User: The target is a MoaD/ThiS family protein from a Coxiellaceae bacterium.
Target sequence: MGLIMEITFRFNLPLNQILKKDSYSLTLQPGSTLQNAIDKFINTLPDHLQTLFCQNDALIPSFLVYMVNQEKIHYPSEHQLKEHDLITVLSPMAGG
Starting minibinder sequence: LSLKEQFHIKLKTFARNAGIAKSIADKGILSKADRKEIRKLVKQNKKLDKQLTKLAKKLRKDKKLAADEEVQEMLMIFEMPYRYFMGNFGNQ

Computed backbone of the complex, before any changes:
């Protein structure tokens, strides 16, 4: 067992088109949270793409929806990830 | 500021406002202050929509900017918070 765990992002429409990828795998230290994974991924992006994921002047939640495996996660900073977790990223639906 | 930079700054503000409105709406039961804040965000984002639409037209008319990959990506990004925000709050 190494000192790292691997997790995978999967991007639903239209995010995969904007990011020009369907998935992205990254490594984290065991005990890392969903927020740690999100921050690490965001840091790989050019500034204009980072706009999708975070607010620049406060820790205001993104409008994006995150699922770990099949569970919707409301508080990414409180959700500890496990080896081989799949994080699905979705745009919220327009209501009506 | 260049047209590209102007668009990016306003896009960030529009997306930020959309995220704030979503977090307020996700509470379920909204206070009087919450409703007032959403109306403020709606006023701001309706103004930004007009400004972003005008800037997008200018970006598409300039051959160099229309071909710029960052410009193309930002125009695609705008659609996501725009559709969410206007679909949920545009009639307030």
């Amino acid at each position: 067992m190494g000192l790292i765990m691997e997790i995978t992002f999967r991007f639903n429409l239209p995010l995969n088109q904007i990011l020009k990828k369907d998935s992205y795998s990254l490594t984290l230290q065991p005990g890392s949270t969903l927020q740690n994974a999100i921050d690490k991924f965001i840091n790989t992006l050019p500034d204009h793409l980072q706009t999708l994921f975070c607010q620049n002047d406060a820790l205001i939640p993104s409008f994006l929806v995150y699922m770990v495996n099949q569970e919707k996660i409301h508080y990414p900073s409180e959700h500890q990830l496990k080896e081989h977790d799949l994080i699905t990223v979705l745009s919220p639906m327009a209501g009506g | 500021l260049s047209l590209k930079e102007q668009f990016h700054i306003k896009l960030k503000t529009f997306a930020r406002n959309a995220g704030i409105a979503k977090s307020i709406a996700d509470k379920g039961i909204l206070s009087k202050a919450d409703r007032k804040e959403i109306r403020k965000l709606v006023k701001q984002n309706k103004k930004l929509d007009k400004q972003l639409t005008k800037l997008a037209k200018k970006l598409r008319k300039d051959k160099k900017l229309a071909a710029d990959e960052e410009v193309q990506e930002m125009l695609m990004i705008f659609e996501m918070p725009y559709r969410y925000f206007m679909g949920n709050f545009g009639n307030q």
Every structure and every binding verdict discussed here is computed by structure prediction; none has been measured. The first round is Glu70→Phe. What does Glu70 do, and how does the replacement fare?

Expert: Glu70 sits on the binder's fourth helix and lies against the target's His48, itself on a helix. Phe70 is far less likely to bind, by the model, so the working design stays as it was. The complex is no longer placed with any confidence, which leaves no new contacts to read. A plausible inference is that the position misses its negative charge beside His48, which an apolar ring cannot supply.

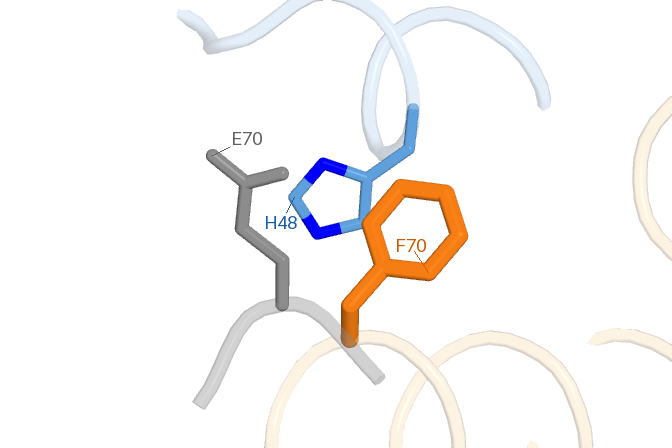
Glu70→Phe beside the target's His48, with the old side chain in gray, the new one in orange and the target residue in blue. The close-ups each come from a single predicted structure, whose polar contacts are dashed; some don't hold up in repeat predictions, and the text doesn't count them.

User: The next round makes two replacements together, Lys22→Arg/Met74→Arg. Where are those residues?

Expert: Lys22 is on the binder's first helix, resting on the target's Phe63 and Pro92. Met74 is on the fourth helix and covers His48. The pair is computed to be highly unfavorable, and neither change is kept. Again the prediction settles on no trustworthy arrangement. Lys22→Arg preserves charge while Met74→Arg puts a charge where an apolar side chain was, so the second looks like the more drastic change. Still, the two were never separated, and the blame can't be assigned.

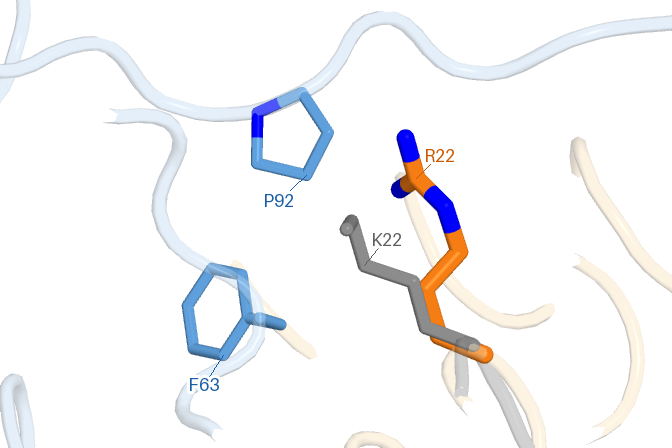
Lys22→Arg, laid onto the earlier design's pose, near the target's Phe63 and Pro92.

User: Now Glu69→Asn. What is at stake there?

Expert: Glu69, also on the fourth helix, forms a salt bridge with the target's Lys20, a loop residue. The replacement is computed to be neutral, about as likely to bind as before, and the working design keeps Glu69. Asn69 gives up the charge pairing but makes a hydrogen bond to the same lysine. Probably a polar partner for Lys20 is enough here, even without a full negative charge.

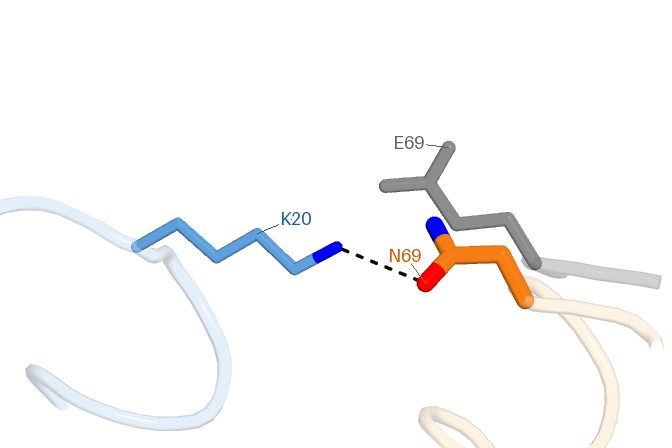
Glu69→Asn at the target's Lys20.

User: Next come Leu11→Lys/Glu70→Asn, made together. What do the original residues touch?

Expert: Leu11, on the first helix, just grazes the target's Thr51, and Glu70 lies on His48 as before. This double variant is expected to be a much weaker binder, and both original residues stay. No reliable placement comes out of the prediction, so the contacts can't say why. Leu11→Lys swaps an apolar side chain for a charged one, and Glu70→Asn removes a charge; either could matter, and the round doesn't tell them apart.

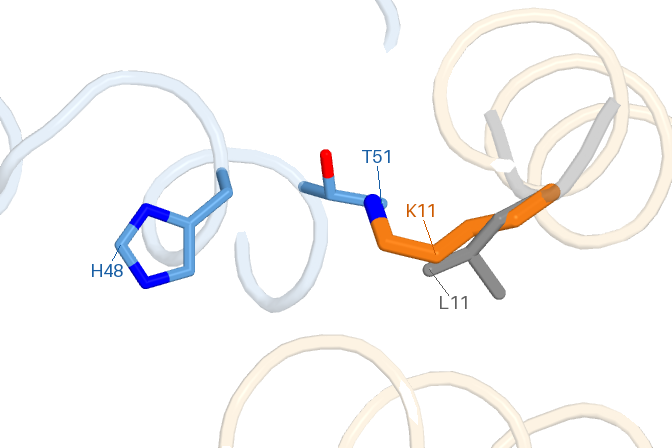
Leu11→Lys, laid onto the earlier design's pose, near the target's His48 and Thr51.

User: The following round reverses a charge: Lys12→Glu. What surrounds Lys12?

Expert: Lys12 is on the first helix and rests on Thr51, on the same target helix as the acidic Asp47. Glu12 is computed to be highly unfavorable, and Lys12 remains in the working design. The model loses confidence in how the two proteins meet. The likely reason is charge: a lysine suits the neighborhood of Asp47, whereas a glutamate would be repelled by it.

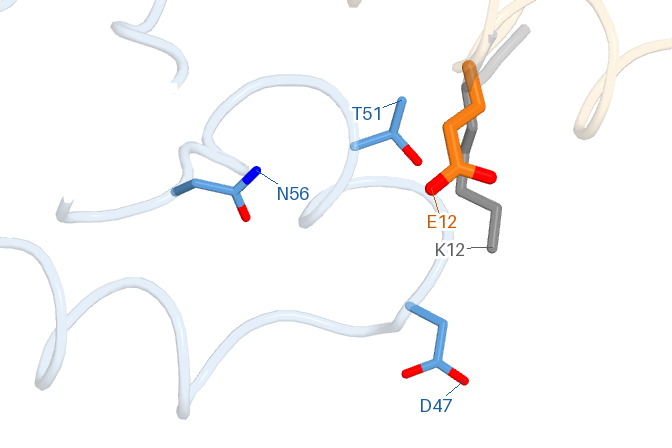
Lys12→Glu near the target's Asp47, Thr51 and Asn56.

User: Then Glu73→Gln, which keeps the length but drops the charge. What does Glu73 hold on to?

Expert: Quite a lot. From the fourth helix, it forms a salt bridge with Lys20, hydrogen-bonds to His48 and packs against Leu49, all on the target. Gln73 is more likely to bind, by the model, and it enters the working design. The salt bridge goes, but the bond to His48 stays, a new hydrogen bond reaches the backbone of the target's Ile18, and the side chain now packs on His48 as well as Leu49. Met80 loses its packing on Ile18. It seems that a neutral amide, able to both donate and accept hydrogen bonds, suits this spot better than a charge.

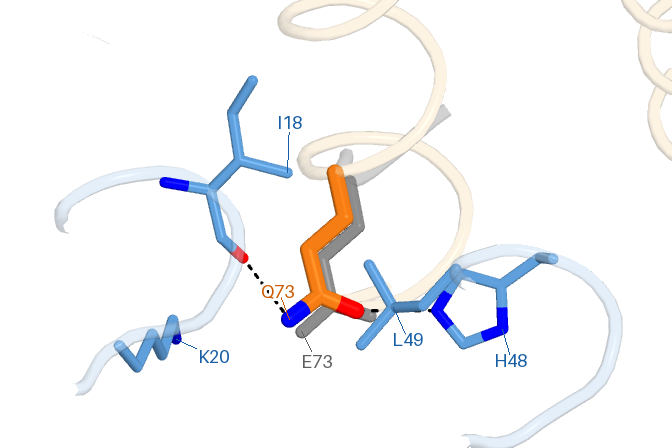
Glu73→Gln among the target's Ile18, Lys20, His48 and Leu49.

User: With Gln73 in place, the next round is His8→Arg. What does His8 contribute?

Expert: His8, near the start of the first helix, packs on Asp47 and His48 and hydrogen-bonds to Thr51. Arg8 is expected to be a much weaker binder, so the histidine stays. The arginine only brushes Asp47, and the other contacts disappear, although Tyr84 gains packing on the target's Pro92. One inference is that the longer, more flexible arginine cannot replace the compact ring, even with an acid nearby to attract it.

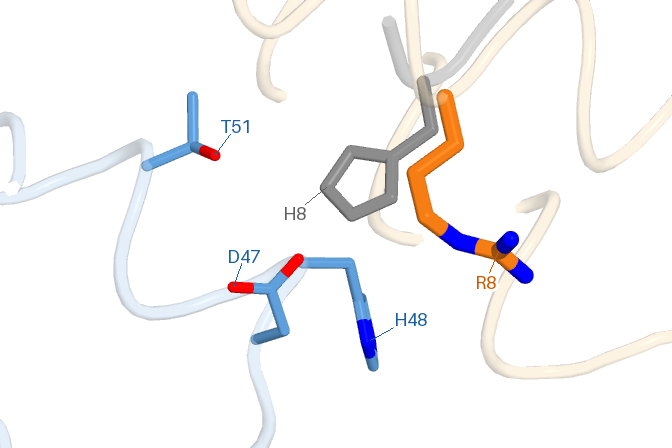
His8→Arg near the target's Asp47, His48 and Thr51.

User: Next is Pro81→Thr. A proline within a helix is unusual; what is it touching?

Expert: Pro81, on the fourth helix, packs on the target's Phe63. Thr81 is computed to be favorable, and the working design now carries it alongside Gln73. The contact with Phe63 survives. Next door, Met80 gains packing on Leu15, Leu52 and Ser91, while Tyr82 loses its contact with Phe63 and its hydrogen bonds to the backbone of Thr51 and Leu52. Proline cannot make the usual backbone hydrogen bond of a helix, so removing it may let this stretch settle better.

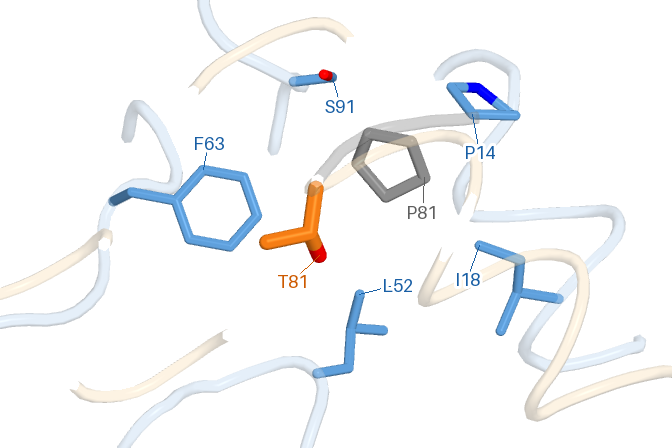
Pro81→Thr, with the target's Pro14, Ile18, Leu52, Phe63 and Ser91.

User: The next round returns to the first helix with Leu11→Phe. Does Leu11 still touch the target?

Expert: Yes, in the working design it packs on Thr51. Phe11 is less likely to bind, by the model, and leucine is retained. The ring still packs on Thr51, but its surroundings change: Lys12 leaves Thr51 to form a salt bridge with Asp47, Gln73 no longer packs on His48, and Asn88 loses a hydrogen bond to the backbone of Met93. The extra bulk of the ring probably disturbs its neighbors more than it helps.

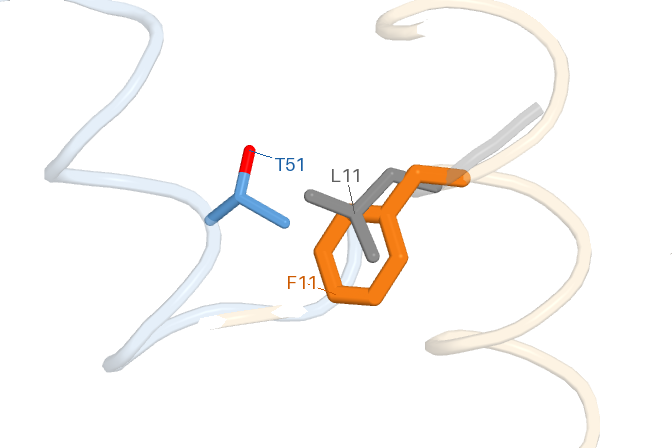
Leu11→Phe against the target's Thr51.

User: Now Glu69→Gly, which takes the side chain away altogether. What does Glu69 do at this stage?

Expert: It packs on Lys20. Gly69 is computed to be unfavorable, and the working design is unchanged. Nothing at this position now holds the target steadily. The simplest inference is that glycine has no side chain with which to meet the lysine, whereas asparagine did.

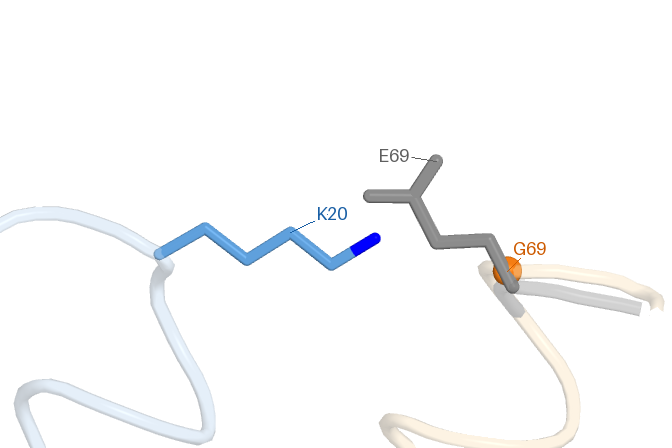
Glu69→Gly at the target's Lys20.

User: Arg16→Lys is next, one positive charge for another. Is Arg16 in contact with anything?

Expert: Only marginally: from the first helix it skims the target's Ile60. The replacement is computed to be neutral, and Arg16 is kept. Lys16 touches Cys54 and Ile60 just as lightly, while Asn88 loses a hydrogen bond to the backbone of Gly95. With the charge conserved and so little contact to begin with, a small effect is unsurprising.

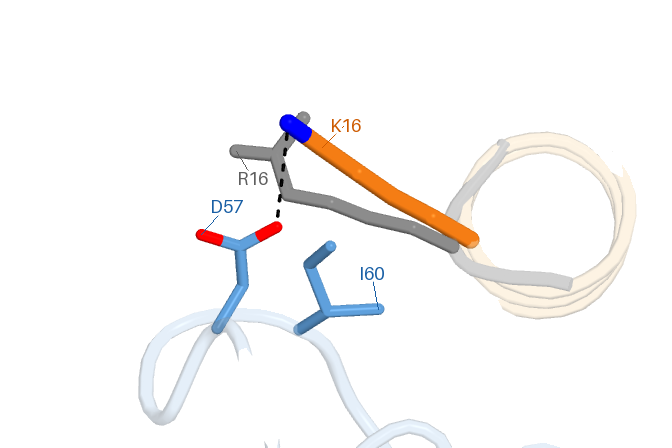
Arg16→Lys near the target's Asp57 and Ile60.

User: Next, Gln73→Asn, the same amide on a shorter side chain. What could change?

Expert: Gln73 currently hydrogen-bonds to His48 and to the backbone of Ile18, and packs on His48 and Leu49. Asn73 is expected to be a much weaker binder, so glutamine remains. The bond to His48 and the packing on Leu49 persist, but the link to Ile18 and the packing on His48 are gone. Asn88 also loses its contacts with Gly95 and Gly96. Asparagine is one carbon shorter, which likely leaves it unable to span both sides of the site.

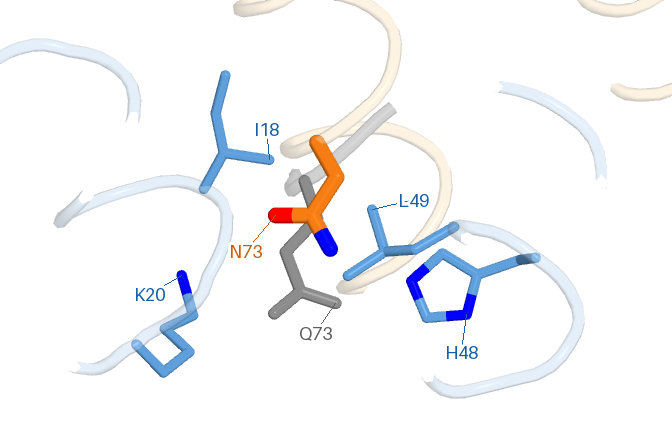
Gln73→Asn among the target's Ile18, Lys20, His48 and Leu49.

User: The next round pairs Arg16→Val/Glu70→Gln. What are they leaving behind?

Expert: Arg16 offers its faint touch on Ile60, and Glu70 its packing on His48. Together the replacements are far less likely to bind, by the model, and neither is adopted. Val16 has no lasting contact, yet Gln70 still packs on His48. Leu11 comes off Thr51, Gln73 comes off His48, and Asn88 loses its bond to the backbone of Met93. Each replacement removes a charge, which may be what hurts, but the pair doesn't show which loss matters.

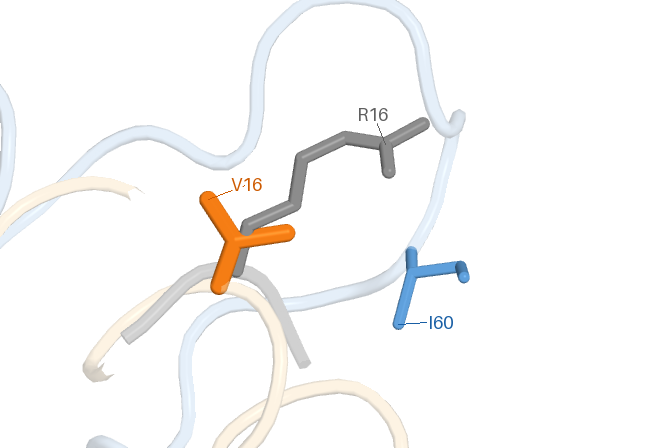
Arg16→Val near the target's Ile60.

User: Leu11→Tyr comes next, a ring with a hydroxyl group. What happens at Thr51?

Expert: Leu11 packs on Thr51 in the working design. The tyrosine is computed to be highly unfavorable, and Leu11 stays. Tyr11 only skims Thr51. Elsewhere His8 loses its hydrogen bond to Thr51, Ser23 its packing on Pro61, and Asn88 its bond to the backbone of Met93. As with phenylalanine, a large aromatic ring appears too bulky for this place.

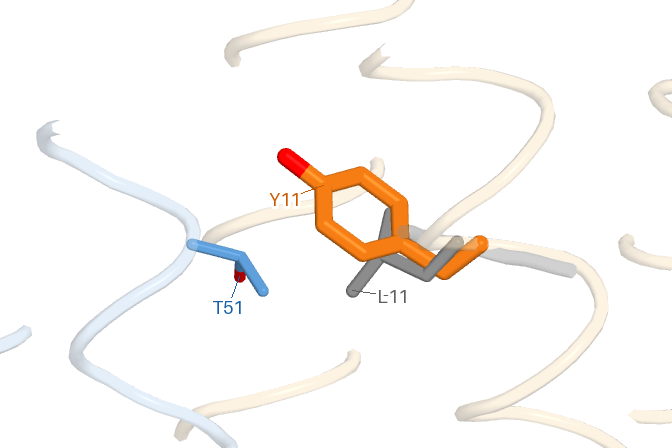
Leu11→Tyr against the target's Thr51.

User: Then Lys12→Gln, which neutralizes the charge instead of reversing it. How does that compare?

Expert: Lys12 packs on Thr51. Gln12 is expected to be a weaker binder, though the drop is smaller than the one computed for glutamate, and lysine is kept. The glutamine makes only glancing contact with Thr51, and Met80 loses its packing on Leu52. This fits the idea that a positive charge is welcome near Asp47: removing it costs something, and reversing it costs more.

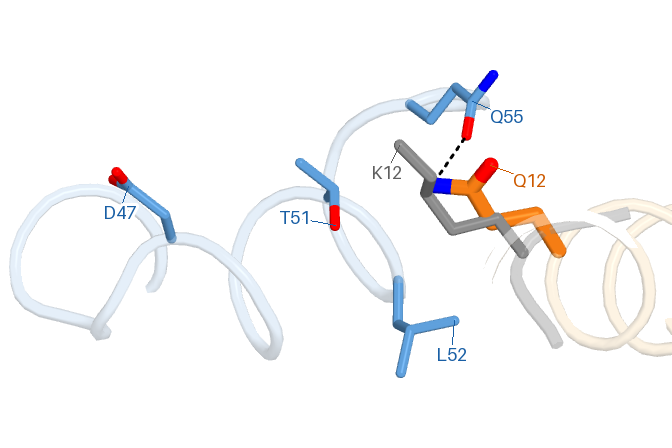
Lys12→Gln near the target's Asp47, Thr51, Leu52 and Gln55.

User: The next round combines Asp26→Glu/Thr81→Phe. What do those two positions see?

Expert: Asp26, on the first helix, has no lasting contact with the target; Thr81 packs on Phe63. The combination is computed to be favorable, and both replacements join the working design. Glu26 still touches nothing steadily. Phe81 packs on Leu52 as well as Phe63, and Lys22 gains a hydrogen bond to the backbone of Phe63, while Met80 gives up Leu15 and Asn88 gives up Gly95. The broad apolar ring against two apolar residues is a reasonable explanation, but Asp26→Glu was not tested apart from it, so its share is unknown.

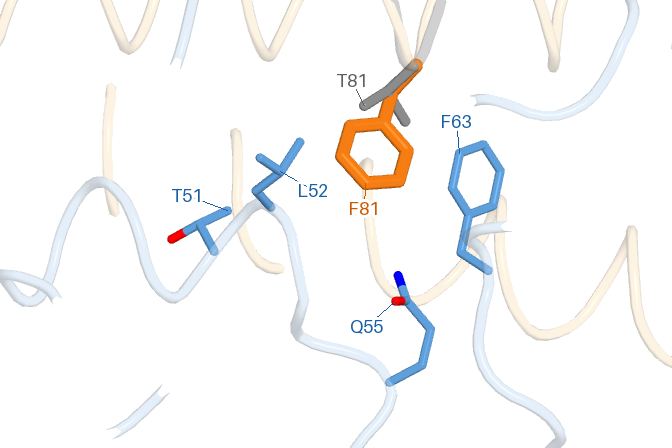
Thr81→Phe with the target's Thr51, Leu52, Gln55 and Phe63.

User: With Phe81 beside it, Met80 is now changed: Met80→Gln. What does the methionine cover?

Expert: It packs on the target's Pro14, Leu52, Phe63 and Ser91. Gln80 is far less likely to bind, by the model, and Met80 stays. The binder shifts on the target, and the glutamine merely skims Pro14 and Gln17. Phe81 moves onto Pro14 and Leu15 and Lys12 pairs with Asp47, but His8 loses its bond to Thr51, Lys22 its bond to Phe63, and Tyr84 its packing on Phe63. A polar amide is probably a poor fit for this largely apolar pocket.

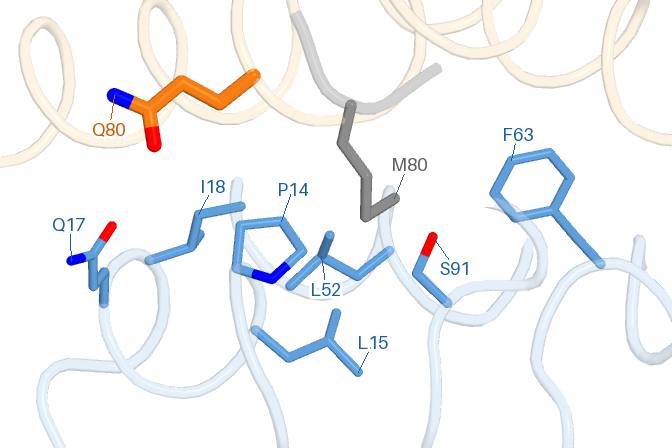
Met80→Gln in the pocket formed by the target's Pro14, Leu15, Gln17, Ile18, Leu52, Phe63 and Ser91.

User: Next, Glu69→Asp, the same charge on a shorter side chain. What does Glu69 do now?

Expert: It both packs on Lys20 and forms a salt bridge with it. Asp69 is computed to be neutral, leaving the working design with glutamate. The salt bridge holds, though the packing is lost. Keeping an acid opposite the lysine seems to compensate for the shorter reach.

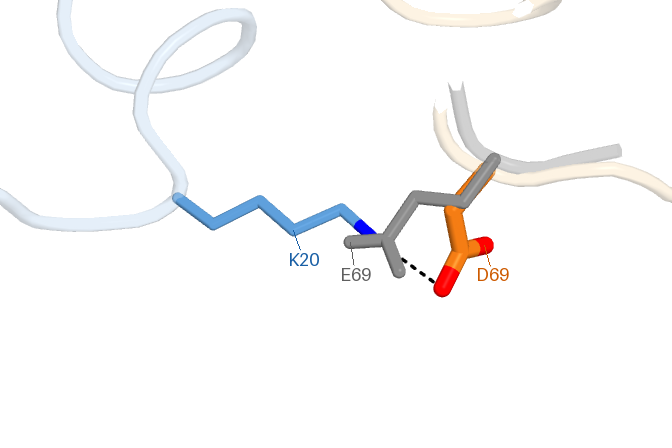
Glu69→Asp at the target's Lys20.

User: And Gln73→Leu/Met74→Ser, two neighbors replaced at once?

Expert: Gln73 holds His48 and the backbone of Ile18 through hydrogen bonds and packs on His48 and Leu49; Met74 packs on His48. The pair is expected to be a much weaker binder, and the working design stands. The model can't place this complex dependably. Leucine cannot make the side-chain hydrogen bonds of glutamine, and serine is smaller and more polar than methionine, so both changes may contribute.

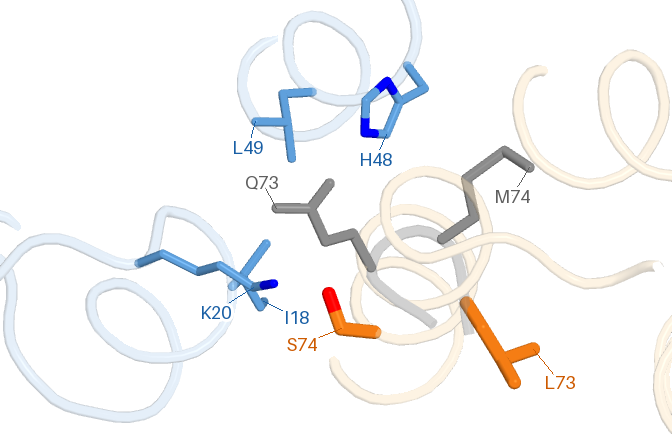
Gln73→Leu/Met74→Ser, laid onto the earlier design's pose, with the target's Ile18, Lys20, His48 and Leu49.

User: Which design is best overall, then?

Expert: The one carrying Glu73→Gln, Asp26→Glu and Pro81→Phe, the last reached by way of threonine. It is expected to be a far stronger binder than the starting design, and its interface is predicted with confidence.
Final binder sequence: LSLKEQFHIKLKTFARNAGIAKSIAEKGILSKADRKEIRKLVKQNKKLDKQLTKLAKKLRKDKKLAADEEVQQMLMIFEMFYRYFMGNFGNQ

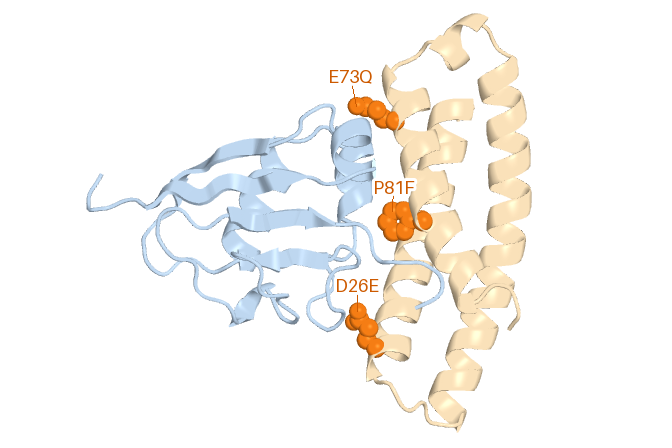
The whole final complex, with the target in pale blue, the binder in pale orange, and the side chains that differ from the start as orange spheres.

User: What does this target want from a binder?

Expert: The predictions favor two binder helices with distinct jobs. On the fourth, Met80 should stay apolar, filling the pocket around Pro14, Leu52 and Phe63. Position 81 favors a residue other than proline: threonine helps by itself, and phenylalanine, which arrived with Asp26→Glu, adds packing on Leu52. Met76, Ile77 and Tyr84 extend this surface over Ile18, Leu49 and Pro92, although none of them was varied.

Position 73 wants a neutral amide with glutamine's length, able to reach both His48 and the backbone of Ile18. Asparagine falls short, and leucine, tried only with Met74→Ser, also does badly. Position 69 needs a side chain that can engage Lys20; glutamate, aspartate and asparagine are about equal, but glycine is not. Glutamate is the safest choice at position 70, since phenylalanine alone and two amides in paired rounds all score poorly in the predictions. Met74 is best left alone, with the caution that it was changed only in pairs.

On the first helix, keep His8 for Asp47, His48 and Thr51, a leucine at position 11 rather than a bulky ring, and a positive charge at position 12. Lys22 is worth preserving for Phe63 and Pro92, though its only test came alongside another change. Arg16 tolerates lysine and matters little in its contacts.

What to avoid follows from this: acids near Asp47, polar groups in the Met80 pocket, and shortened side chains where one residue must reach two partners.